# Molecular recognition of YxeO by a helical minibinder

The target is YxeO, a putative bacterial amino-acid import ATP-binding protein: MLEIKNLSKKFGNQQVLDHISLKIEKGKVIAVIGPSGTGKSTLLRCINVLERPEKGTIQLDDQIFDYEKLSKADIQVLRTRTSMVFQNSNLYRNKTALENITTPLTLVKKMPKEEADKIALDLLEKVGVLEKKDAYPETLSGGEKQRVGIARALAVNPDIILFDEPTSALDPELVAGVLDVIKDLAKQHTTMLIVTHEMKFAKNVADEVVFMEGGHIVEMGLAQEVFENPKEERTRQFLSKNNE

The starting binder has 63 residues: MTEDEKLIEDMVENYLDNVEQAPEEDEDEMAEHAEDYIEAELPGLDEELFDRIFRRIMRRRRQ

The predicted pose of the binder on its target:
Amino acid sequence: MLEIKNLSKKFGNQQVLDHISLKIEKGKVIAVIGPSGTGKSTLLRCINVLERPEKGTIQLDDQIFDYEKLSKADIQVLRTRTSMVFQNSNLYRNKTALENITTPLTLVKKMPKEEADKIALDLLEKVGVLEKKDAYPETLSGGEKQRVGIARALAVNPDIILFDEPTSALDPELVAGVLDVIKDLAKQHTTMLIVTHEMKFAKNVADEVVFMEGGHIVEMGLAQEVFENPKEERTRQFLSKNNE
Amino acid sequence: MTEDEKLIEDMVENYLDNVEQAPEEDEDEMAEHAEDYIEAELPGLDEELFDRIFRRIMRRRRQ
């Protein structure tokens, strides 16, 4: 179980997140939707401590972390128990698909290479890229690169995976393959927080949906309820323009 | 290139591809952001390799 309370983040004088509170139950999928520039990606980056919020707490099971008082050890826990999948795959260009997955296992977890290879091969099969294990990223499609990135994020066995618009940079014909991998992870009860503009995917795959605007959560609830019977006028307006 | 040099170059280029420019960043904020990025990507990376990546990021950001 992951719970964020009163998370606030500024960049210079601009308040980007303003007292965000959100609870994610283990094995559940939360989709975050809303207009561009409303703090959705910043929320994910604060959770993983890629950005440092000025206020708020995060609870991971029975551990509570205060972002104003994080020690080095606290930050390490947050970073190892969460994984991010970015809009760009961010694969290591000079490493093969297999090596992109094994690198964090061998360098961070100090895992023997033979053990890391077994894990990475299994994950490449799960994401449908096994036959290209020895390929470098320049020879992979954007969809294949993204699926390798998902495998890399899974390899470290995080409590939660944070997806930051995982299909937004892909040509349309490649989107379905990536979404199918995420859908399979949802069926396996992987805990995920997903920022996405794929509204049909959010409606049909997420357990809950959060609509964010202006650095605030405007509305949240069961995915079907938010999409079919939104309570807030701003939610209704957003969905009518983007739910085609 | 050595395996270390390959990783350093890849980490630096990935960082720069993902950096949003902030008009008010000072040297301390840039350093913190770079350190946070490296630790988030490879938590607990050996100090020598960490320092090499960090210094190259800082050099590239300053031009």

The site on the target includes a loop running from Asn90 to Lys95, a patch around Leu50, Glu51, Arg52 and Arg79, and a helical surface bearing Pro104, Leu107 and Val108. All structures here are computed, and every binding outcome is a prediction drawn from a modeled interface. Each mutant is made from, and compared with, the best design so far, called the incumbent.

## The first helix and the target's Tyr92 loop

Aspartate in place of Glu3 and glutamate in place of Lys6, near the start of the binder's first helix, are expected to leave affinity about unchanged. The shorter Asp3 loses the salt bridge to the target's Lys95, while Glu6 rests against Asn94 as lysine did. Neither mutation is kept.

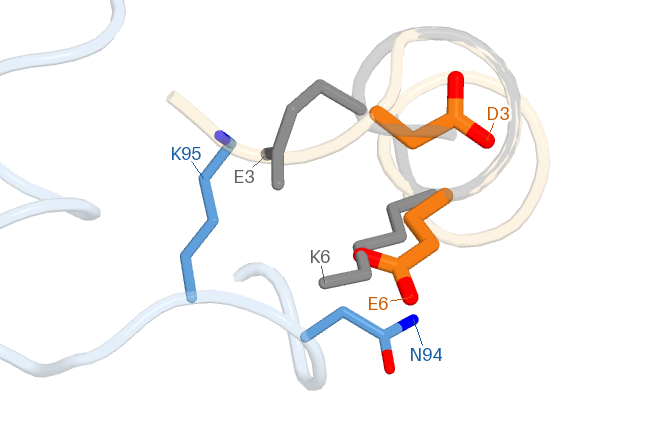
Asp3 and Glu6 near Asn94 and Lys95, with old side chains gray, new ones orange and target residues blue. In every panel, a dashed line is a polar contact in that particular model; the text follows the consensus of the predictions, so the two can differ.

Tyrosine in place of Asp10 is expected to reduce affinity greatly. The aspartate lies against the target's Tyr92, Arg93 and Asn94 and hydrogen-bonds to the backbone of the latter two. The mutant cannot be placed reliably, and a bulky ring probably cannot replace a carboxylate accepting backbone hydrogen bonds.

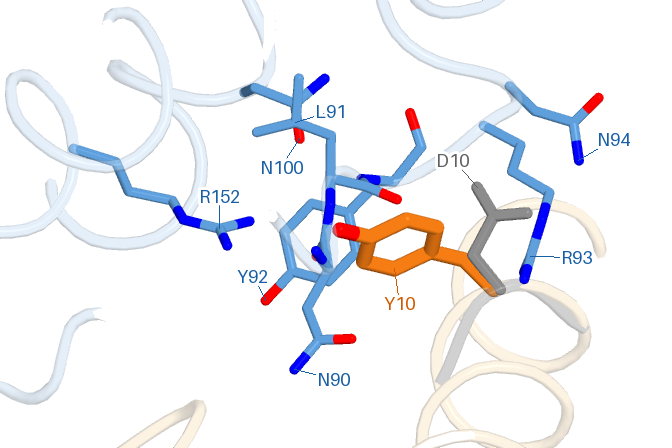
Tyr10, laid onto the incumbent's pose, beside the target's Tyr92, Arg93 and Asn94.

With tyrosine in place of Asn18, farther along the helix, the mutant is expected to be a stronger binder. A hydrogen bond to the target's Asn90 gives way to packing against Phe86, suggesting that this surface suits an aromatic partner. The binder's Glu41 also reaches Phe86, and its Asn14 gains a bond to the target's Leu91 backbone. This becomes the incumbent.

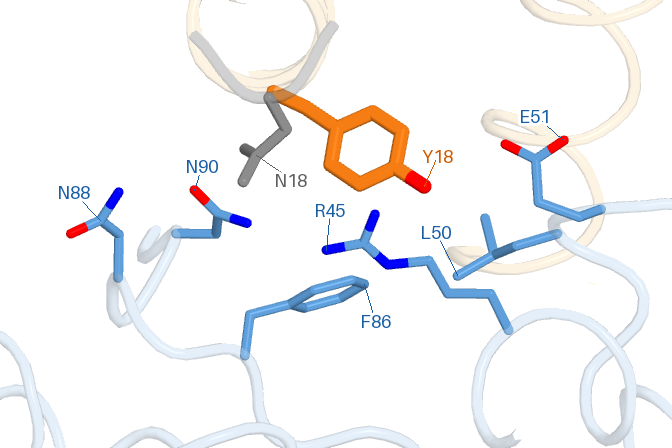
Tyrosine in place of Asn18, with the target's Phe86 and Asn90.

Aspartate in place of Leu7 is expected to give a much weaker binder. It forms a salt bridge with the target's Lys95, but the binder's Glu3 loses its own, and leucine's contact with the target's Tyr92 disappears. An ion pair seems a poor exchange for nonpolar cover of that ring.

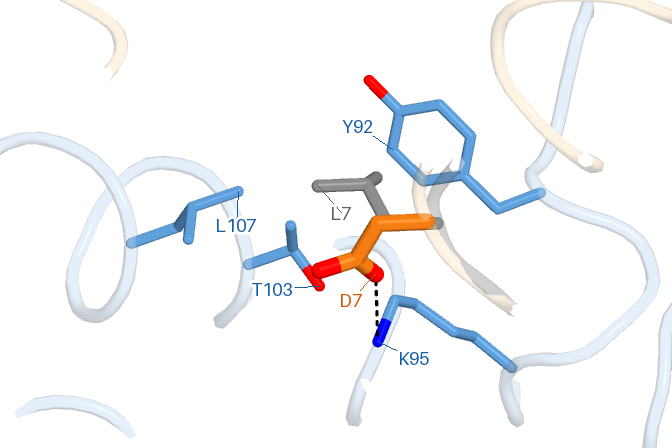
Aspartate in place of Leu7, near the target's Tyr92 and Lys95.

Glutamine in place of Tyr18 is expected to reduce affinity. The amide only grazes the target's Asn90, and both binder positions 18 and 41 lose Phe86, supporting the value of a ring here.

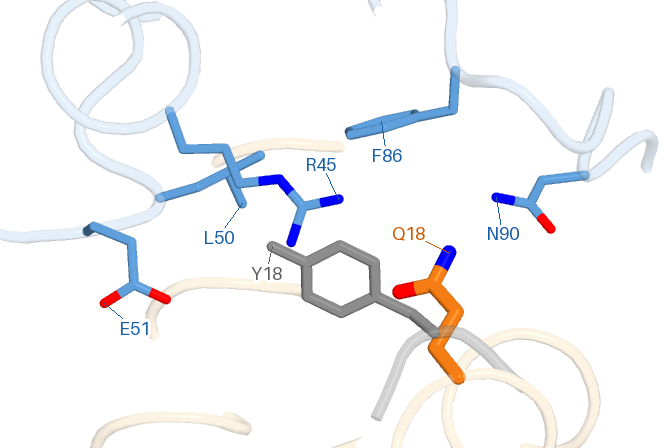
Glutamine in place of Tyr18, with the target's Phe86 and Asn90.

## The second helix and the flanks of the interface

Aspartate in place of Glu39, lysine in place of Glu41 and histidine in place of Leu42, where the second helix runs into a loop, leave expected affinity much the same. Asp39 gains a salt bridge to the target's Arg79, while Lys41 gives up Phe86 and sits near the like-charged Arg152. His42 leaves the target's Pro104 and Val108 for Tyr92 and Leu107. Gains and losses may cancel, and the incumbent stays.

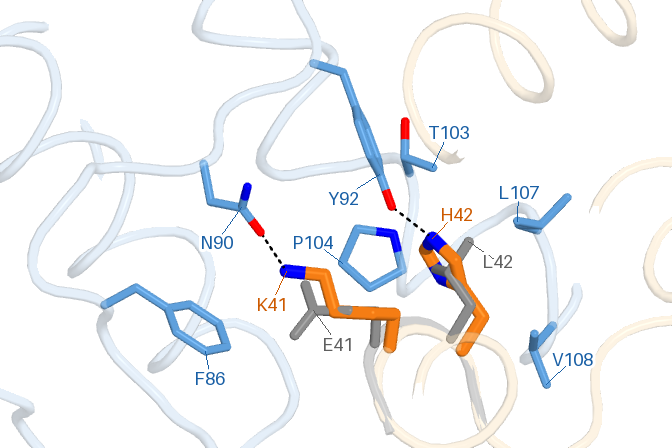
His42 and Lys41 with the target's Phe86, Tyr92, Pro104, Leu107 and Val108.

A mutant with aspartate in place of Glu13, glutamate in place of Asp36 and methionine in place of Leu42 is expected to be a far weaker binder. On the first helix, Asp13 gains a salt bridge to the target's Arg93, and Met42 keeps leucine's partners while adding Tyr92. On the second helix, Asp36 paired with both Arg52 and Arg79 of the target, but glutamate holds only Arg52. That loss is a plausible cause, though not an isolated one.

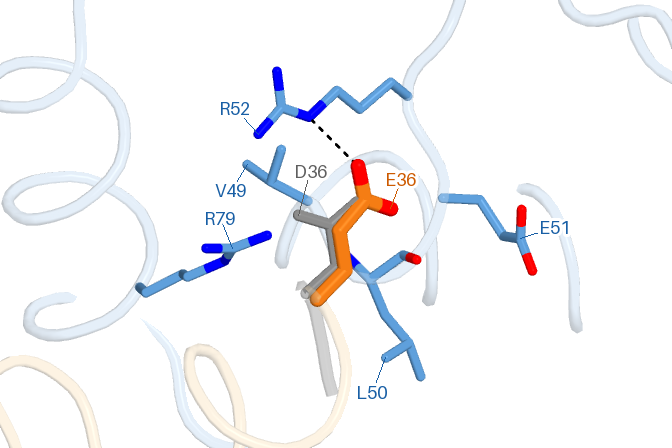
Glutamate in place of Asp36, near the target's Arg52 and Arg79.

Aspartate in place of Glu3, now alone, makes no clear difference to expected affinity and is not kept. The salt bridge to the target's Lys95 again vanishes, so it appears dispensable.

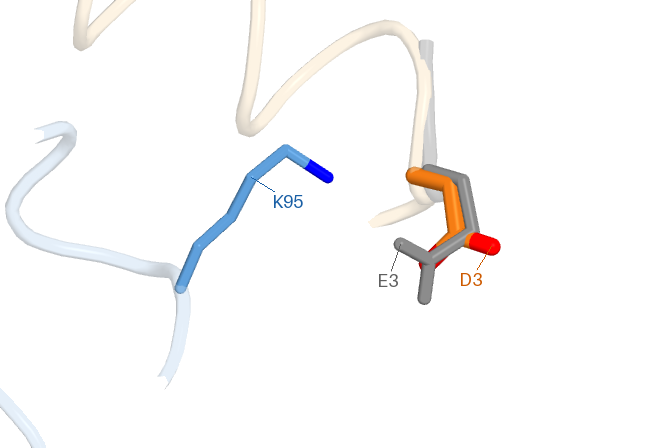
Aspartate in place of Glu3, with the target's Lys95.

Glutamate in place of Asp36 together with glutamine in place of Glu39 is expected to reduce affinity sharply. No dependable binding geometry emerges. Both original acids face the target's Arg79, so lengthening one and neutralizing the other may disrupt that pairing. Suspicion again falls on position 36, although it has not changed alone.

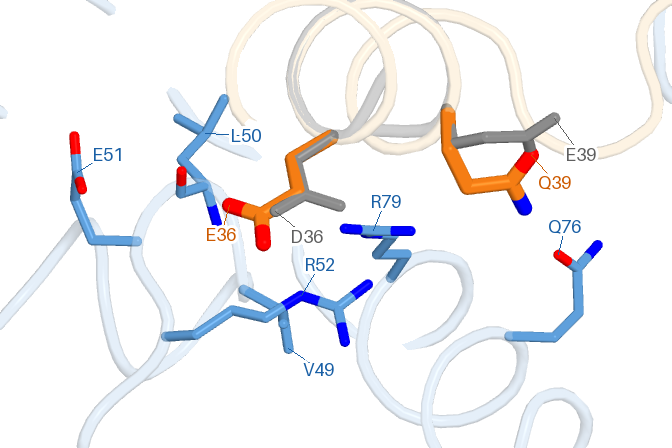
Glu36 and Gln39, laid onto the incumbent's pose, near the target's Arg52 and Arg79.

## Around the target's Asn90, Glu51 and Tyr92

Leucine in place of Asn14, in the first helix, is expected to make a weaker binder. It lies against the target's Asn90 and Tyr92 but cannot reproduce the amide's hydrogen bonds to the backbone of Asn90 and Leu91. The binder's Tyr18 also leaves the target's Phe86 for a hydrogen bond to Glu51, so the cost may be partly indirect.

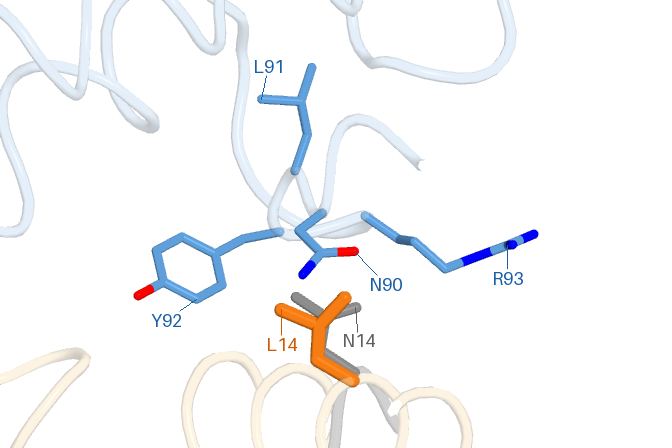
Leucine in place of Asn14, beside the target's Asn90, Leu91 and Tyr92.

Tyrosine in place of Ala22 and arginine in place of His33 are expected to enhance affinity greatly. In the loop between the helices, alanine had no lasting contact, whereas tyrosine lies against the target's Phe11 and Glu51 and hydrogen-bonds to Arg45 and Glu51. On the second helix, Arg33 replaces a hydrogen bond to that glutamate with a salt bridge. The binder's Gln21 also bonds to the target's Arg45. Both mutations enter the incumbent, their separate contributions unknown.

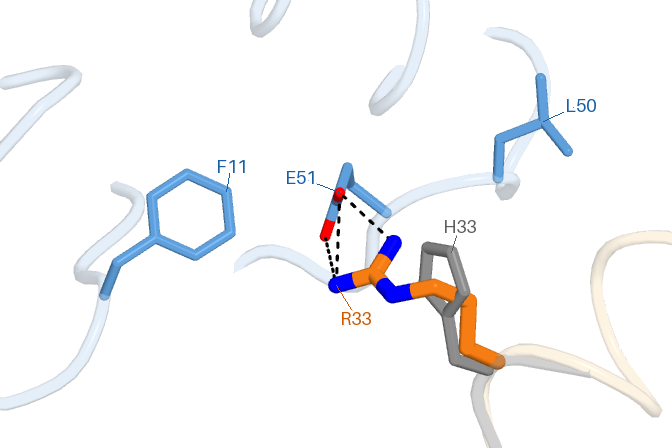
Arginine in place of His33, with the target's Phe11, Leu50 and Glu51.

With tryptophan in place of Leu7, expected affinity holds about level. The larger ring keeps the target's Tyr92 and Lys95 and reaches Thr103 and Leu107, but contacts lapse elsewhere, including a backbone bond made by the binder's Asn14. Extra bulk seems merely tolerated, and leucine stays.

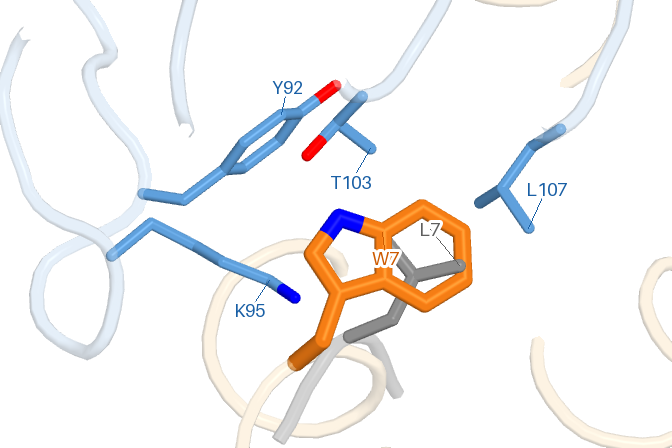
Tryptophan in place of Leu7, among the target's Tyr92, Lys95, Thr103 and Leu107.

Glutamate in place of Asn14 and valine in place of Tyr18 yield what is expected to be a much weaker binder. Its placement on the target is uncertain. The mutations remove both the amide that bonds to the target's backbone and the ring that meets Phe86, and either loss could contribute.

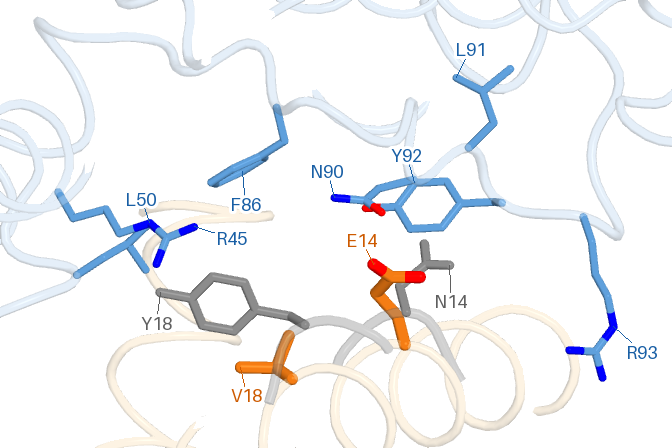
Glu14 and Val18 with the target's Phe86, Asn90, Leu91 and Arg93.

## The Leu50 patch and neighboring contacts

Glutamine in place of Glu32, aspartate in place of Glu39 and valine in place of Ala40, all on the second helix, are expected to enhance affinity. Gln32 settles against the target's Arg52, and Asp39 adds a salt bridge to Arg79 and a hydrogen bond to Gln76. Val40 extends alanine's contacts with the target's Leu50 and Arg79 to Asn48, perhaps filling spare room. All three are carried forward. Asp39 appeared earlier in a neutral combination, and none can be credited alone.

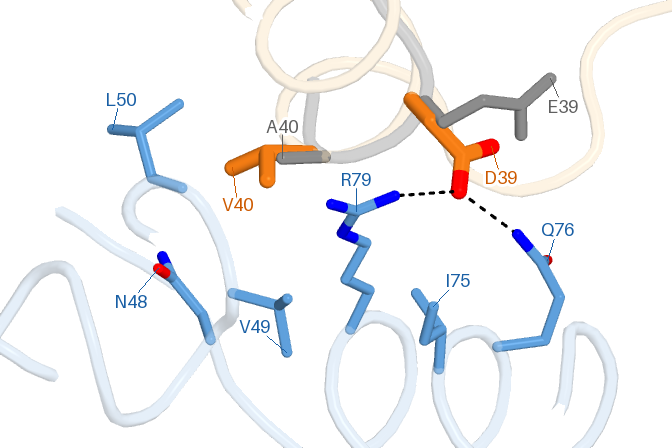
Val40 and Asp39 with the target's Asn48, Leu50, Gln76 and Arg79.

Glutamine in place of Leu7 is expected to reduce affinity severely. It still touches the target's Tyr92 and Lys95, so its own contacts do not explain the drop, but the binder's Lys6 and Asp10 lose contacts with Asn94. Taken with aspartate and tryptophan, this suggests that position 7 needs a hydrophobic side chain.

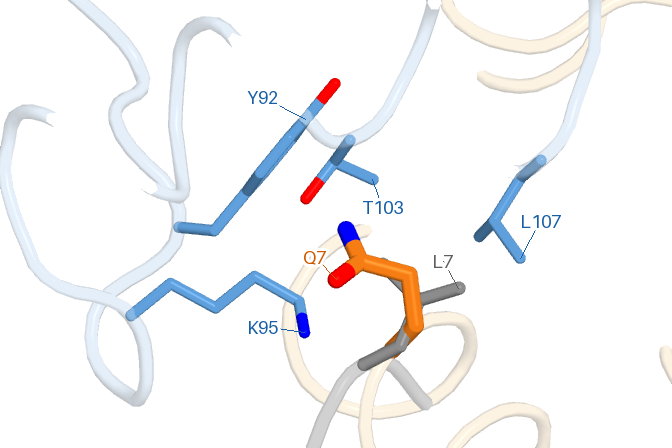
Glutamine in place of Leu7, near the target's Tyr92 and Lys95.

With proline in place of Tyr22 and tyrosine in place of Gln32, a weaker binder is expected. Neither new residue engages the target steadily. Position 22 gives up the target's Phe11, Arg45 and Glu51, position 32 gives up Arg52, and the binder's Gln21 loses its hydrogen bond. This fits a role for Tyr22 without isolating it.

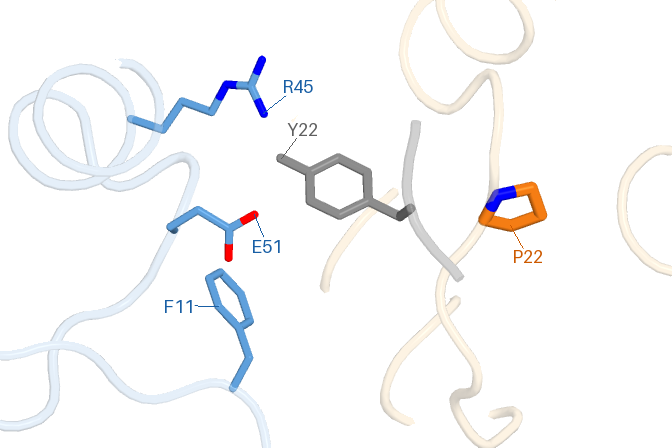
Proline in place of Tyr22, with the target's Phe11, Arg45 and Glu51.

Glutamine in place of Asp36, isoleucine in place of Val40 and isoleucine in place of Leu45 are expected to reduce affinity substantially. Neutral Gln36 forfeits the salt bridges to the target's Arg52 and Arg79. Ile40 keeps valine's partners, while Ile45, in the loop beyond the second helix, only brushes the target's Leu107 and Val108. The lost charge is the likeliest cause, though looser packing may add to it.

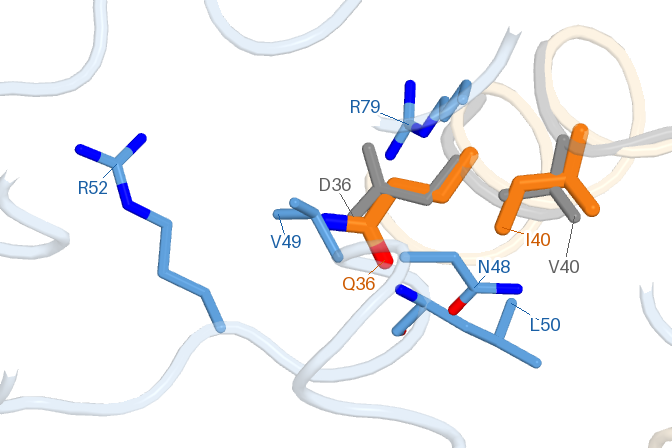
Ile40 and Gln36 with the target's Leu50, Arg52 and Arg79.

Phenylalanine in place of Tyr18 is expected to bind about as well as the incumbent. Both rings lie against the target's Leu50 and Phe86, so the hydroxyl appears unnecessary. Tyrosine stays.

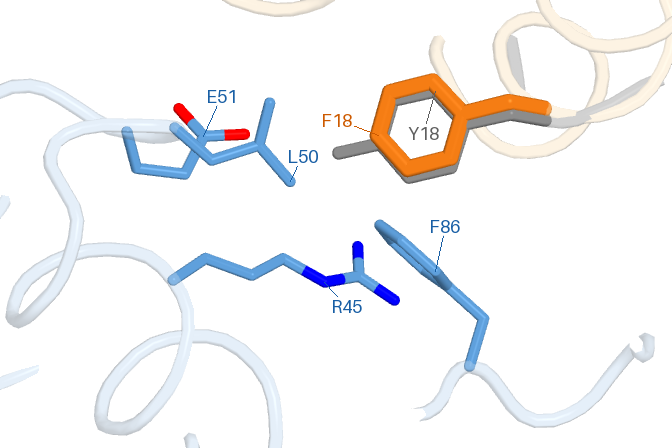
Phenylalanine in place of Tyr18, beside the target's Leu50 and Phe86.

## What YxeO asks of a binder

The best design carries Tyr18, Tyr22, Gln32, Arg33, Asp39 and Val40, and is expected to be a far stronger binder than the starting design: MTEDEKLIEDMVENYLDYVEQYPEEDEDEMAQRAEDYIDVELPGLDEELFDRIFRRIMRRRRQ

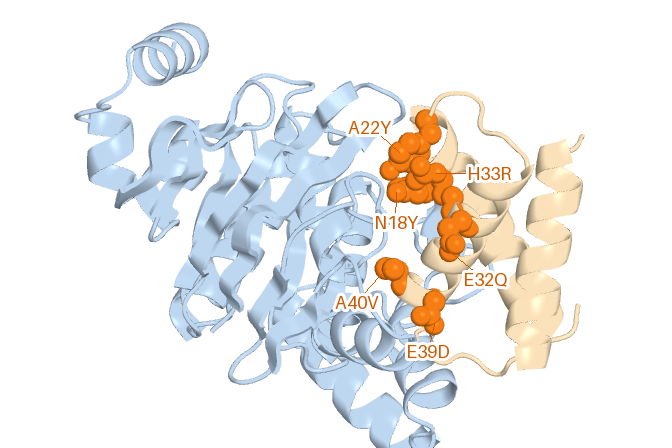
The final complex, with the target pale blue, the binder pale orange and the mutated side chains as orange spheres.

Along the first helix, the predictions favor a hydrophobic residue at position 7 against the target's Tyr92, Asp10 and Asn14 bonding to that loop's backbone, and an aromatic ring at 18 against the target's Leu50 and Phe86. They also favor, as groups, Tyr22 with Arg33 around the target's Glu51, and Gln32, Asp39 and Val40 over the patch from Arg52 to Arg79. Asp36 appears best left pairing with both those arginines, although it was only ever changed alongside other residues.

The predictions argue against polar side chains at position 7, a bulky ring at 10, loss of the amide at 14 or the ring at 18, and probably a longer or neutral side chain at 36. Glu3's salt bridge, Tyr18's hydroxyl and added bulk at position 7 make little difference to predicted affinity.